Minibinder design against a dTDP-4-dehydrorhamnose 3,5-epimerase family protein

The target was a dTDP-4-dehydrorhamnose 3,5-epimerase family protein from a Planctomycetales bacterium.

Target sequence: MSLADVLIKELKEFSNEQGSVQHMLRADDPEFYRGFGEIYFSTINPSVIKGWHCHRDQISVLSCVHGSVLLVLHHAGKFREVQFGDGQRRLVLIPAGIDYAWQNRGPEPAILANCSTHVYDPAKNEKRALDDIHFNWPT

Starting binder sequence: DIEFDDDDDDVDARARPDPDNPNRLLVYIRFRKGVDPELLRRFLRAAMYYFRALLSIFGGDIEVRVEIIS

Backbone model:
């Protein structure tokens, strides 16, 4: 598996006066829907960086449902950067074995969704310190 | 209880199929006491919309469990 196997799709968001609606991950999109184990929603405060995460056997499909986030992917000393969230709605498929971390780039808490092909198993998921993989995070 | 992989979140949520009942989606919501109510409201709206979309895949029931942490 390599960074070339990371998939990115632009999404559209439809809004009206009662709110906004978008379909982020669809069962009828086999390029991105690889099965469902669980979905996880989390929040992150401005400027905070979370990571590095790496999953042994799960595929992760990420979206930023509120806010502005810089996602950084790492494998074998190479990096790939993805900005997404409000105004740049994207779906990102991350294969097993790819390291990833993300930073809230906006002024308010961001909400990130991760749809995993597997139920969370702490024995199969790794989190390494941010300085174990050196990346120059913007200020 | 489900373990979260990041315990510094002000609010998070997780949903998975019930291993004992394939027609049920188990939803776990966790938030810190004192979390900004507007953040919690926005979070719950986004998460519940997505959980409802997932029910169309399962065709079943939802069970919600809530935990407030300090």
């Amino acid at each position: 598996m390599s960074l070339a196997d990371v998939l990115i799709k632009e999404l559209k968001e439809f809004s009206n006066e009662q709110g906004s609606v978008q379909h982020m991950l669809r069962a009828d999109d086999p390029e991105f829907y690889r099965g469902f184990g669980e979905i996880y929603f989390s929040t992150i405060n401005p400027s905070v960086i979370k990571g590095w995460h790496c999953h042994r056997d799960q595929i992760s499909v990420l979206s930023c449902v509120h806010g502005s986030v810089l996602l950084v992917l790492h494998h074998a000393g190479k990096f790939r950067e993805v900005q997404f969230g409000d105004g740049q709605r994207r779906l990102v498929l991350i294969p097993a074995g790819i390291d990833y971390a993300w930073q809230n780039r906006g002024p308010e808490p961001a909400i990130l969704a991760n749809c995993s092909t597997h139920v969370y198993d702490p024995a199969k998921n790794e989190k390494r310190a941010l300085d174990d993989i050196h990346f120059n995070w913007p200020t | 209880d489900i373990e979260f992989d990041d315990d510094d979140d002000d609010v998070d949520a997780r949903a998975r199929p019930d291993p004992d009942n394939p027609n049920r989606l188990l939803v776990y919501i966790r938030f810190r006491k004192g979390v900004d109510p507007e953040l919690l409201r926005r979070f719950l709206r986004a998460a519940m919309y997505y959980f409802r979309a997932l029910l169309s895949i399962f065709g079943g029931d939802i069970e919600v469990r809530v935990e407030i942490i300090s």

All structures and effects reported here were computed by structure prediction, not measured.

The first design substituted Asp12Glu in the binder's first strand, with no predicted change. Glutamate kept the hydrogen bond and packing with target Tyr40 and gave up packing against target Ser42. The longer acid appeared to serve equally well, and the starting binder remained the baseline.

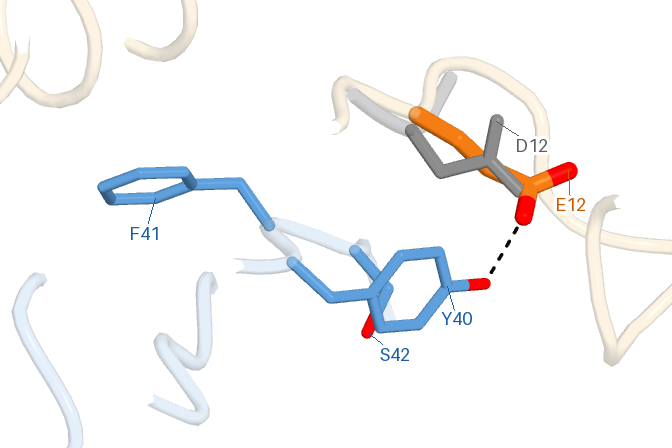
Asp12Glu beside target Tyr40, Phe41 and Ser42, with the old side chain gray, the new one orange and target residues blue. Throughout, dashed lines are the polar contacts of just the one model drawn; the discussion ignores those that don't recur across predictions.

Asp6Ala, in the binder's N-terminal loop, was also predicted to be neutral. Aspartate had formed a salt bridge with target Lys50, whereas alanine only grazed Lys50 and Lys127. That charge pair seemed dispensable, perhaps because other acidic residues lay nearby in the loop. The baseline stood.

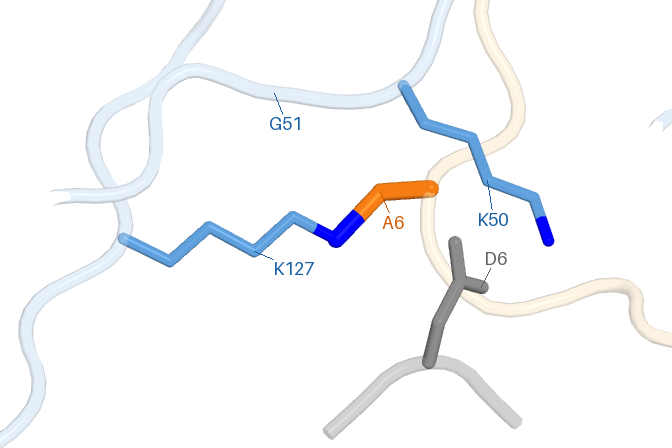
Asp6Ala near target Lys50 and Lys127, with the old binder laid onto the new pose.

Asp5Pro in the same loop, together with Arg65Glu in the third strand, gave a predicted gain. Asp5 had hardly reached target Tyr40, His53 and Lys127, but proline packed against Tyr40 and Tyr120, plausibly offering their aromatic rings a better surface than a carboxylate. Binder position 65 had no lasting contact in either form. The contacts pointed to proline, although this design did not separate the substitutions. Both entered the baseline.

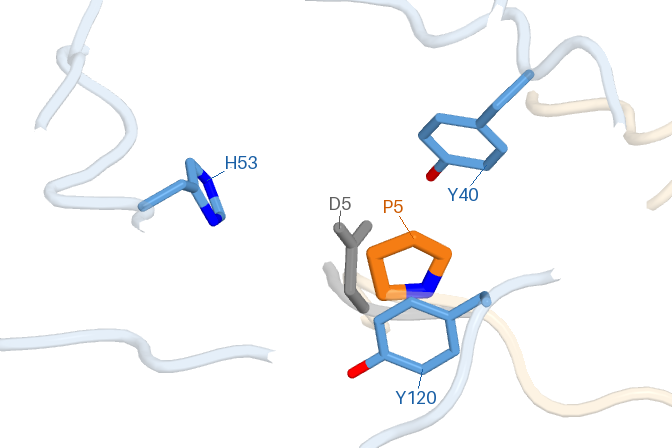
Asp5Pro among target Tyr40, His53 and Tyr120.

Tyr50Glu, in the binder's first helix, made no predicted difference. Tyrosine had packed on target Met24, Ile39 and Phe41. Glutamate lost Ile39 but added contact with His23 and a hydrogen bond to the Met24 backbone, which may have offset the missing ring. Tyrosine was retained.

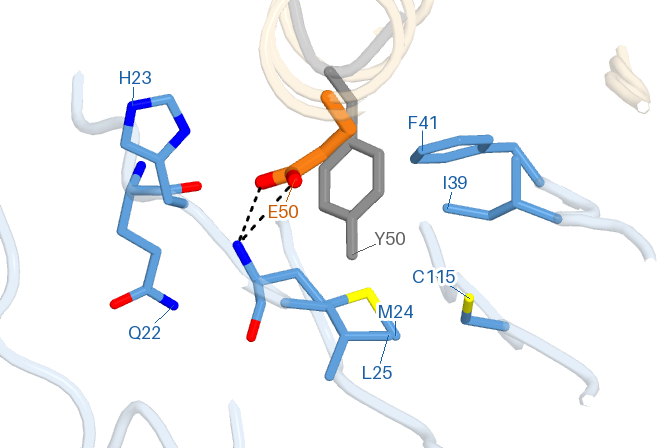
Tyr50Glu with target His23, Met24, Ile39 and Phe41.

Combining Arg45Asp and Tyr49Phe in that helix left the prediction essentially level. Neither residue at binder position 45 engaged the target consistently, and phenylalanine rested on target Val21 as tyrosine had, suggesting little role for the hydroxyl. Neither substitution was kept.

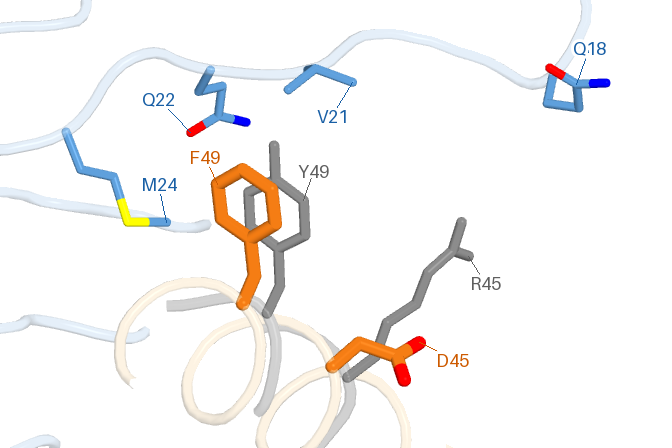
Tyr49Phe and Arg45Asp, with target Gln18, Val21, Gln22 and Met24.

For Asp12Ala, the predicted effect was neutral. Alanine lost the hydrogen bond and packing with target Tyr40 and merely brushed Phe41, while binder Arg14 lost contact with target Tyr120. The side chain at position 12 apparently contributed little, and the baseline was unchanged.

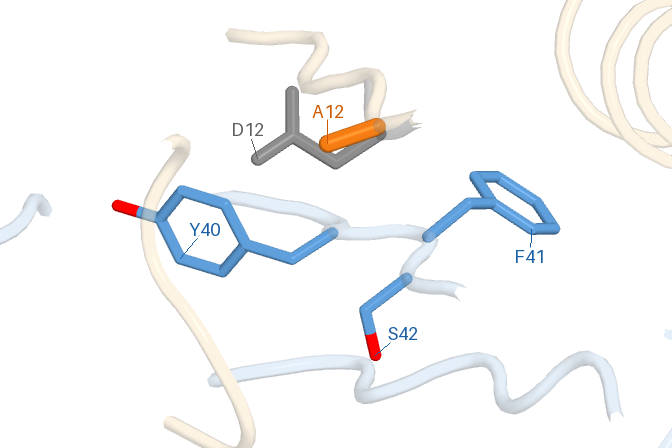
Asp12Ala beside target Tyr40, Phe41 and Ser42.

Arg42His, in the first helix, produced a predicted loss. Arginine had hydrogen-bonded to target His66 and packed on both His66 and Ile111; histidine kept only the His66 packing. The shorter side chain probably lacked the reach to serve both neighbors, so arginine stayed.

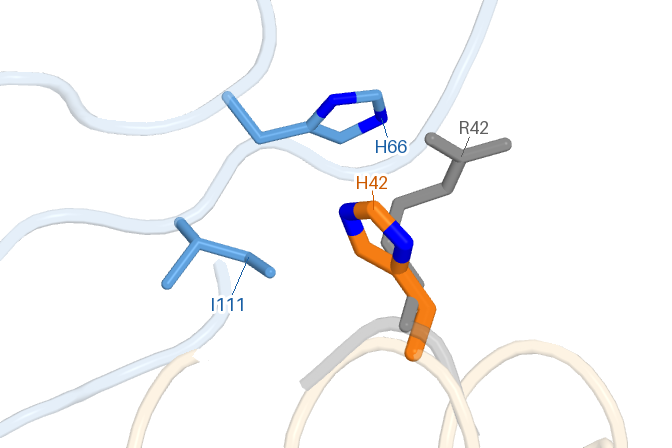
Arg42His against target His66 and Ile111.

The predicted effect of Val11Asn in the first strand with Ile57Phe in the first helix was negative. Asparagine preserved valine's backbone hydrogen bonds and packing with target Thr43 and added a hydrogen bond, while phenylalanine lost isoleucine's contact with target Ala27. The binder loop also lost Asp8's salt bridge to target Lys50 and Asp9's contacts with Tyr40 and Ser42. Asparagine's lower strand propensity may have unsettled this region, but either substitution could have been responsible. Both were dropped.

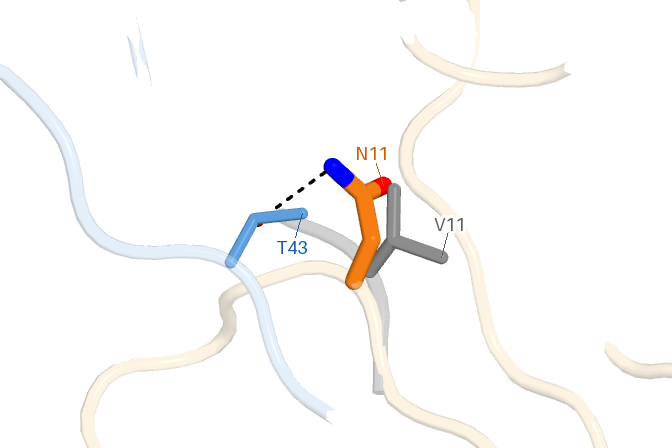
Val11Asn beside target Thr43.

Ala46Ile, in the first helix, brought a predicted gain. Alanine had scarcely reached target Val65, and isoleucine packed against it. The larger branched side chain likely filled spare room over this hydrophobic residue, and the design became the baseline.

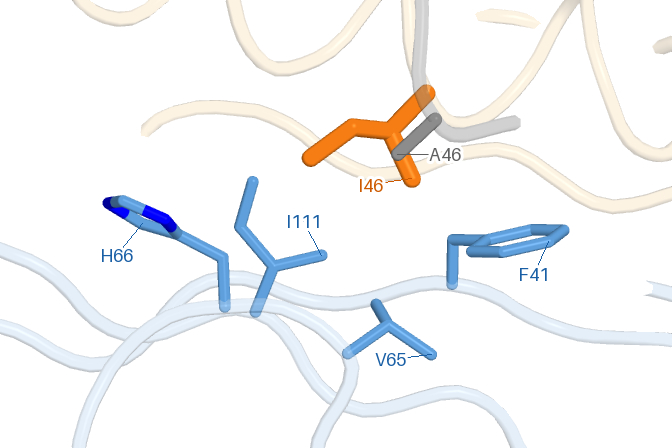
Ala46Ile among target Phe41, Val65, His66 and Ile111.

Glu3Pro in the N-terminal loop and Ile57Leu in the first helix together had a positive predicted effect. Proline packed on target Tyr120 and Pro122, as glutamate had, and neither isoleucine nor leucine held a steady contact in this comparison. Binder Asp9 gained packing on target Ser42 while Asp12 and Phe43 lost it. These contacts did not explain the gain; a stiffer loop or leucine's greater helix propensity might have contributed. Both substitutions were carried forward.

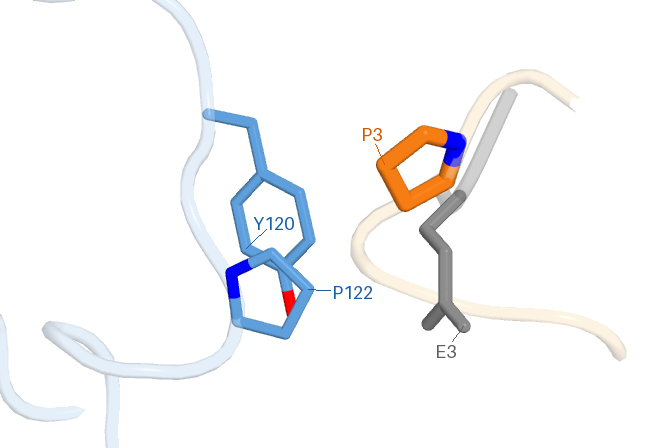
Glu3Pro against target Tyr120 and Pro122.

Asp10Leu, just before the first strand, combined with Asp12Gln for a predicted loss. Leucine kept the backbone hydrogen bond with target Thr43 but lost aspartate's hydrogen bond to Asn45. Glutamine still bonded to target Tyr40 without packing on it. The earlier tolerance of alanine at position 12 made Leu10 the likelier cause. The baseline held.

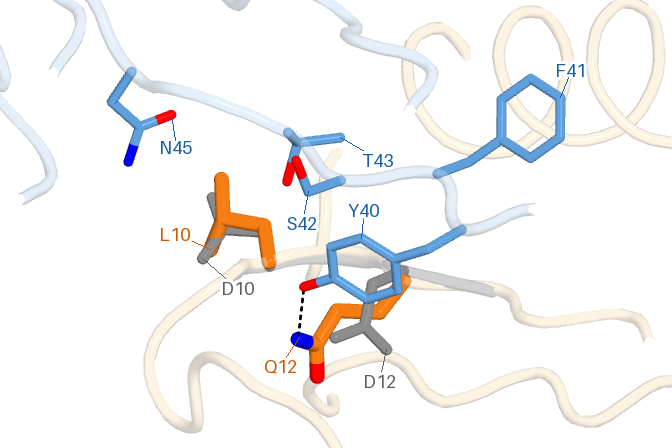
Asp12Gln and Asp10Leu along target Tyr40, Ser42, Thr43 and Asn45.

Pairing Asp10Leu with Tyr49Arg also had a negative predicted effect. The hydrogen bond to target Asn45 again disappeared. Arginine at position 49 lay against target Glu17 instead of Val21, which binder Tyr50 now contacted. The pair was not adopted.

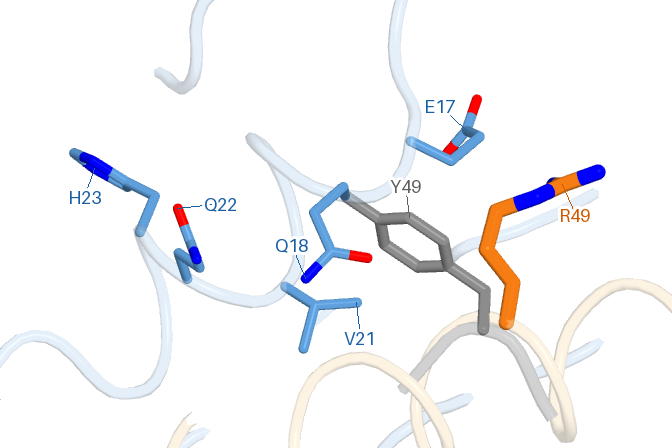
Tyr49Arg near target Glu17, Gln18 and Val21.

Tyr49Arg alone caused no appreciable predicted change. Arginine traded packing on target Val21 for packing and a salt bridge with Glu17, while binder Tyr50 and Ala53 covered Val21 and binder Leu54 reached target Leu25. This apparently even exchange implicated Asp10Leu in the preceding loss. Tyr49 remained in the baseline.

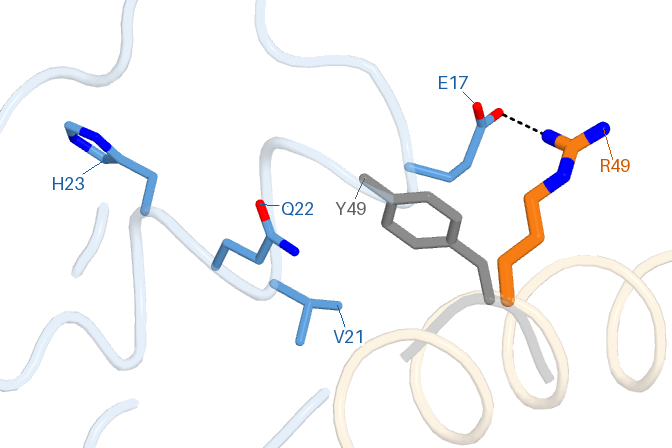
Tyr49Arg with target Glu17, Val21, Gln22 and His23.

A predicted loss followed Asp10Leu with Gly34Asp, a substitution in another binder loop. Position 34 stayed out of regular contact, and Leu10 again lacked the bond to target Asn45. Binder Leu57 picked up contacts with target Ala27, Tyr33 and Phe36, evidently without compensating. Replacing a loop glycine could have carried its own cost. Neither substitution was retained.

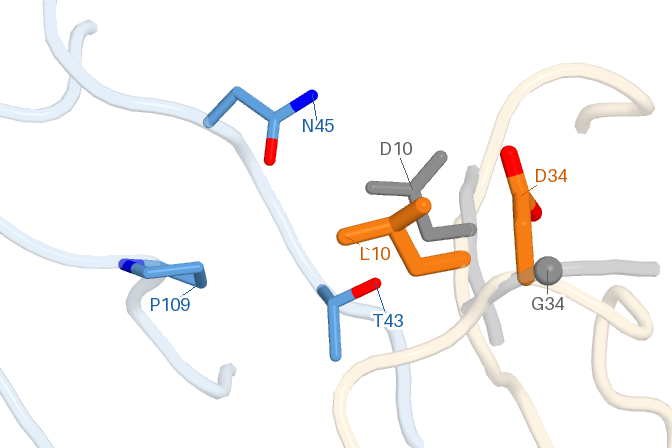
Asp10Leu and Gly34Asp, with target Thr43, Asn45 and Pro109.

The reversion Ile46Ala had a negative predicted effect. Packing on target Val65 shrank to a marginal touch, mirroring the earlier gain and supporting the value of hydrophobic bulk here. Isoleucine stayed.

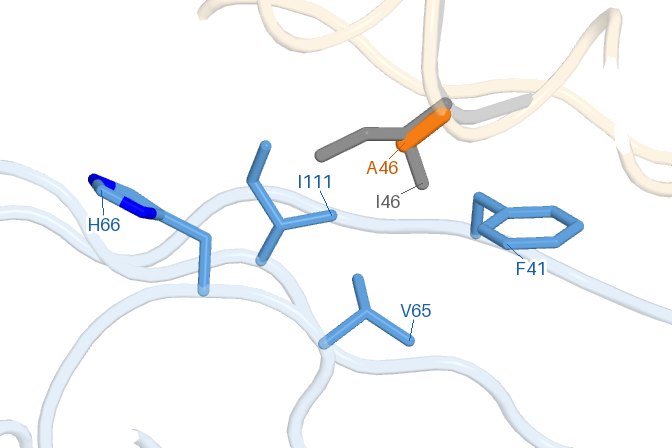
Ile46Ala among target Phe41, Val65, His66 and Ile111.

Asp10Leu with Asp12Glu resulted in a predicted loss. Glutamate preserved both interactions with target Tyr40, while leucine again gave up the Asn45 hydrogen bond. Asp12Glu had been neutral on the starting binder, so the loss most likely came from putting a nonpolar side chain at position 10. The baseline was kept.

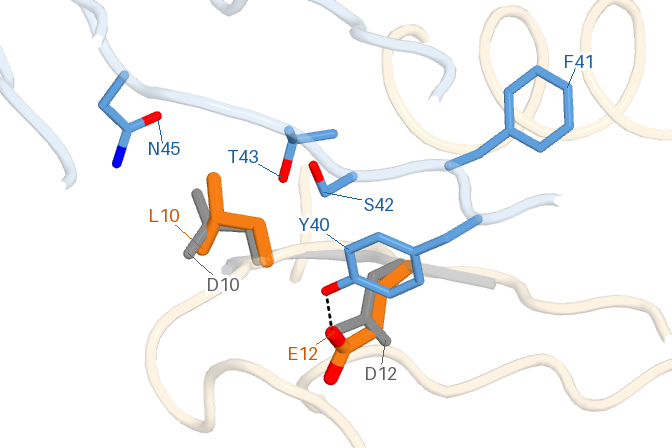
Asp12Glu and Asp10Leu along target Tyr40, Ser42, Thr43 and Asn45.

For Ala15Glu, in the first strand, the predicted effect was negative. The backbone hydrogen bond with target Ile39 survived, and packing on target Ser42 passed from binder Asp9 to Phe43. The contacts offered no clear explanation, though a larger, charged side chain may have fitted poorly beside hydrophobic Ile39. Alanine was retained.

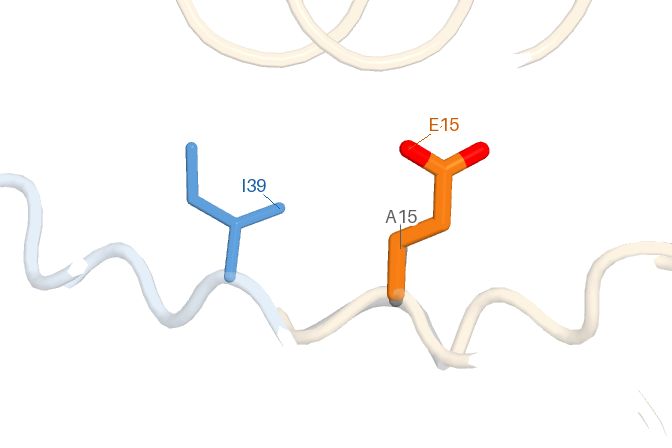
Ala15Glu beside target Ile39.

The reversion Glu65Arg left the prediction about where it was. Neither side chain made sustained contact with the target, which supported Asp5Pro as the source of the gain when the two positions changed together. Glu65 remained.

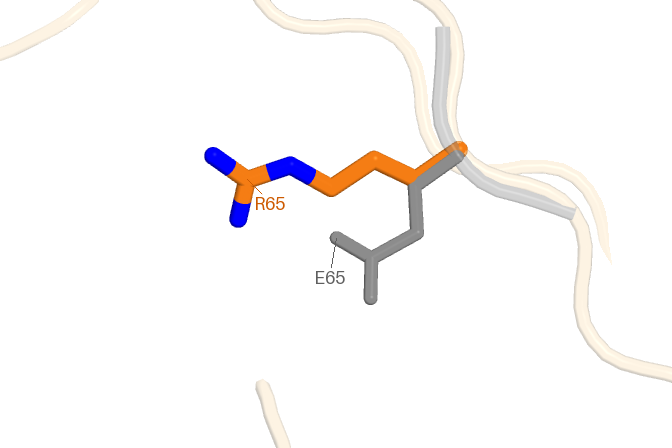
Glu65Arg, with no target residue close enough to be drawn.

The best design carried Glu3Pro, Asp5Pro, Ala46Ile, Ile57Leu and Arg65Glu. It showed a large predicted gain over the starting binder, and its interface was modelled with confidence.

Final binder sequence: DIPFPDDDDDVDARARPDPDNPNRLLVYIRFRKGVDPELLRRFLRIAMYYFRALLSLFGGDIEVEVEIIS

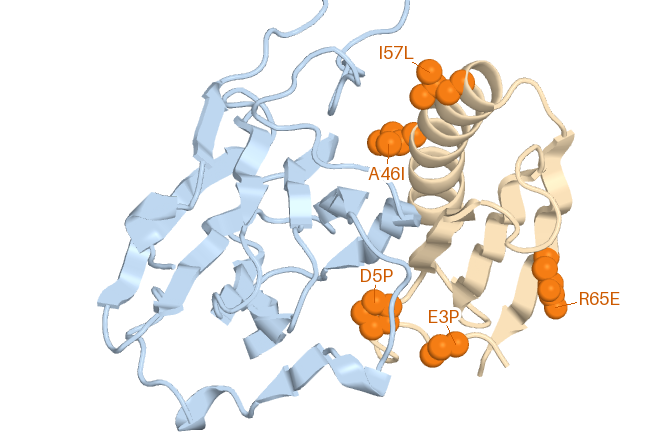
The final complex, with the target pale blue, the binder pale orange and side chains that differ from the start shown as orange spheres.

Overall, the predictions favored a binder that paired a strand with the target and laid a hydrophobic helix face alongside it. Binder Val11, Ala13 and Ala15 made backbone hydrogen bonds with target Thr43, Phe41 and Ile39, and Arg14 formed a salt bridge with target Glu38. From the helix, Phe43, Ala47, Tyr50 and Phe51 gathered around target Phe41, while Leu54 and Phe58 covered target Phe36. Most of these positions were never varied, so their importance rested on modelled contacts alone.

The best-supported preferences were a branched hydrophobic residue at binder position 46 against target Val65, proline at 5 against Tyr40 and Tyr120, a long hydrogen-bonding arginine at 42 near His66, a small residue at 15, and aspartate at 10 facing Asn45. Pro3 and Leu57 were favored only as a pair. Positions 6, 12, 45, 49, 50 and 65 tolerated the substitutions tried, and a new salt bridge at 49 brought no predicted gain. The predictions argued against leucine at 10, glutamate at 15, histidine at 42, alanine at 46, and the combination of Asn11 with Phe57.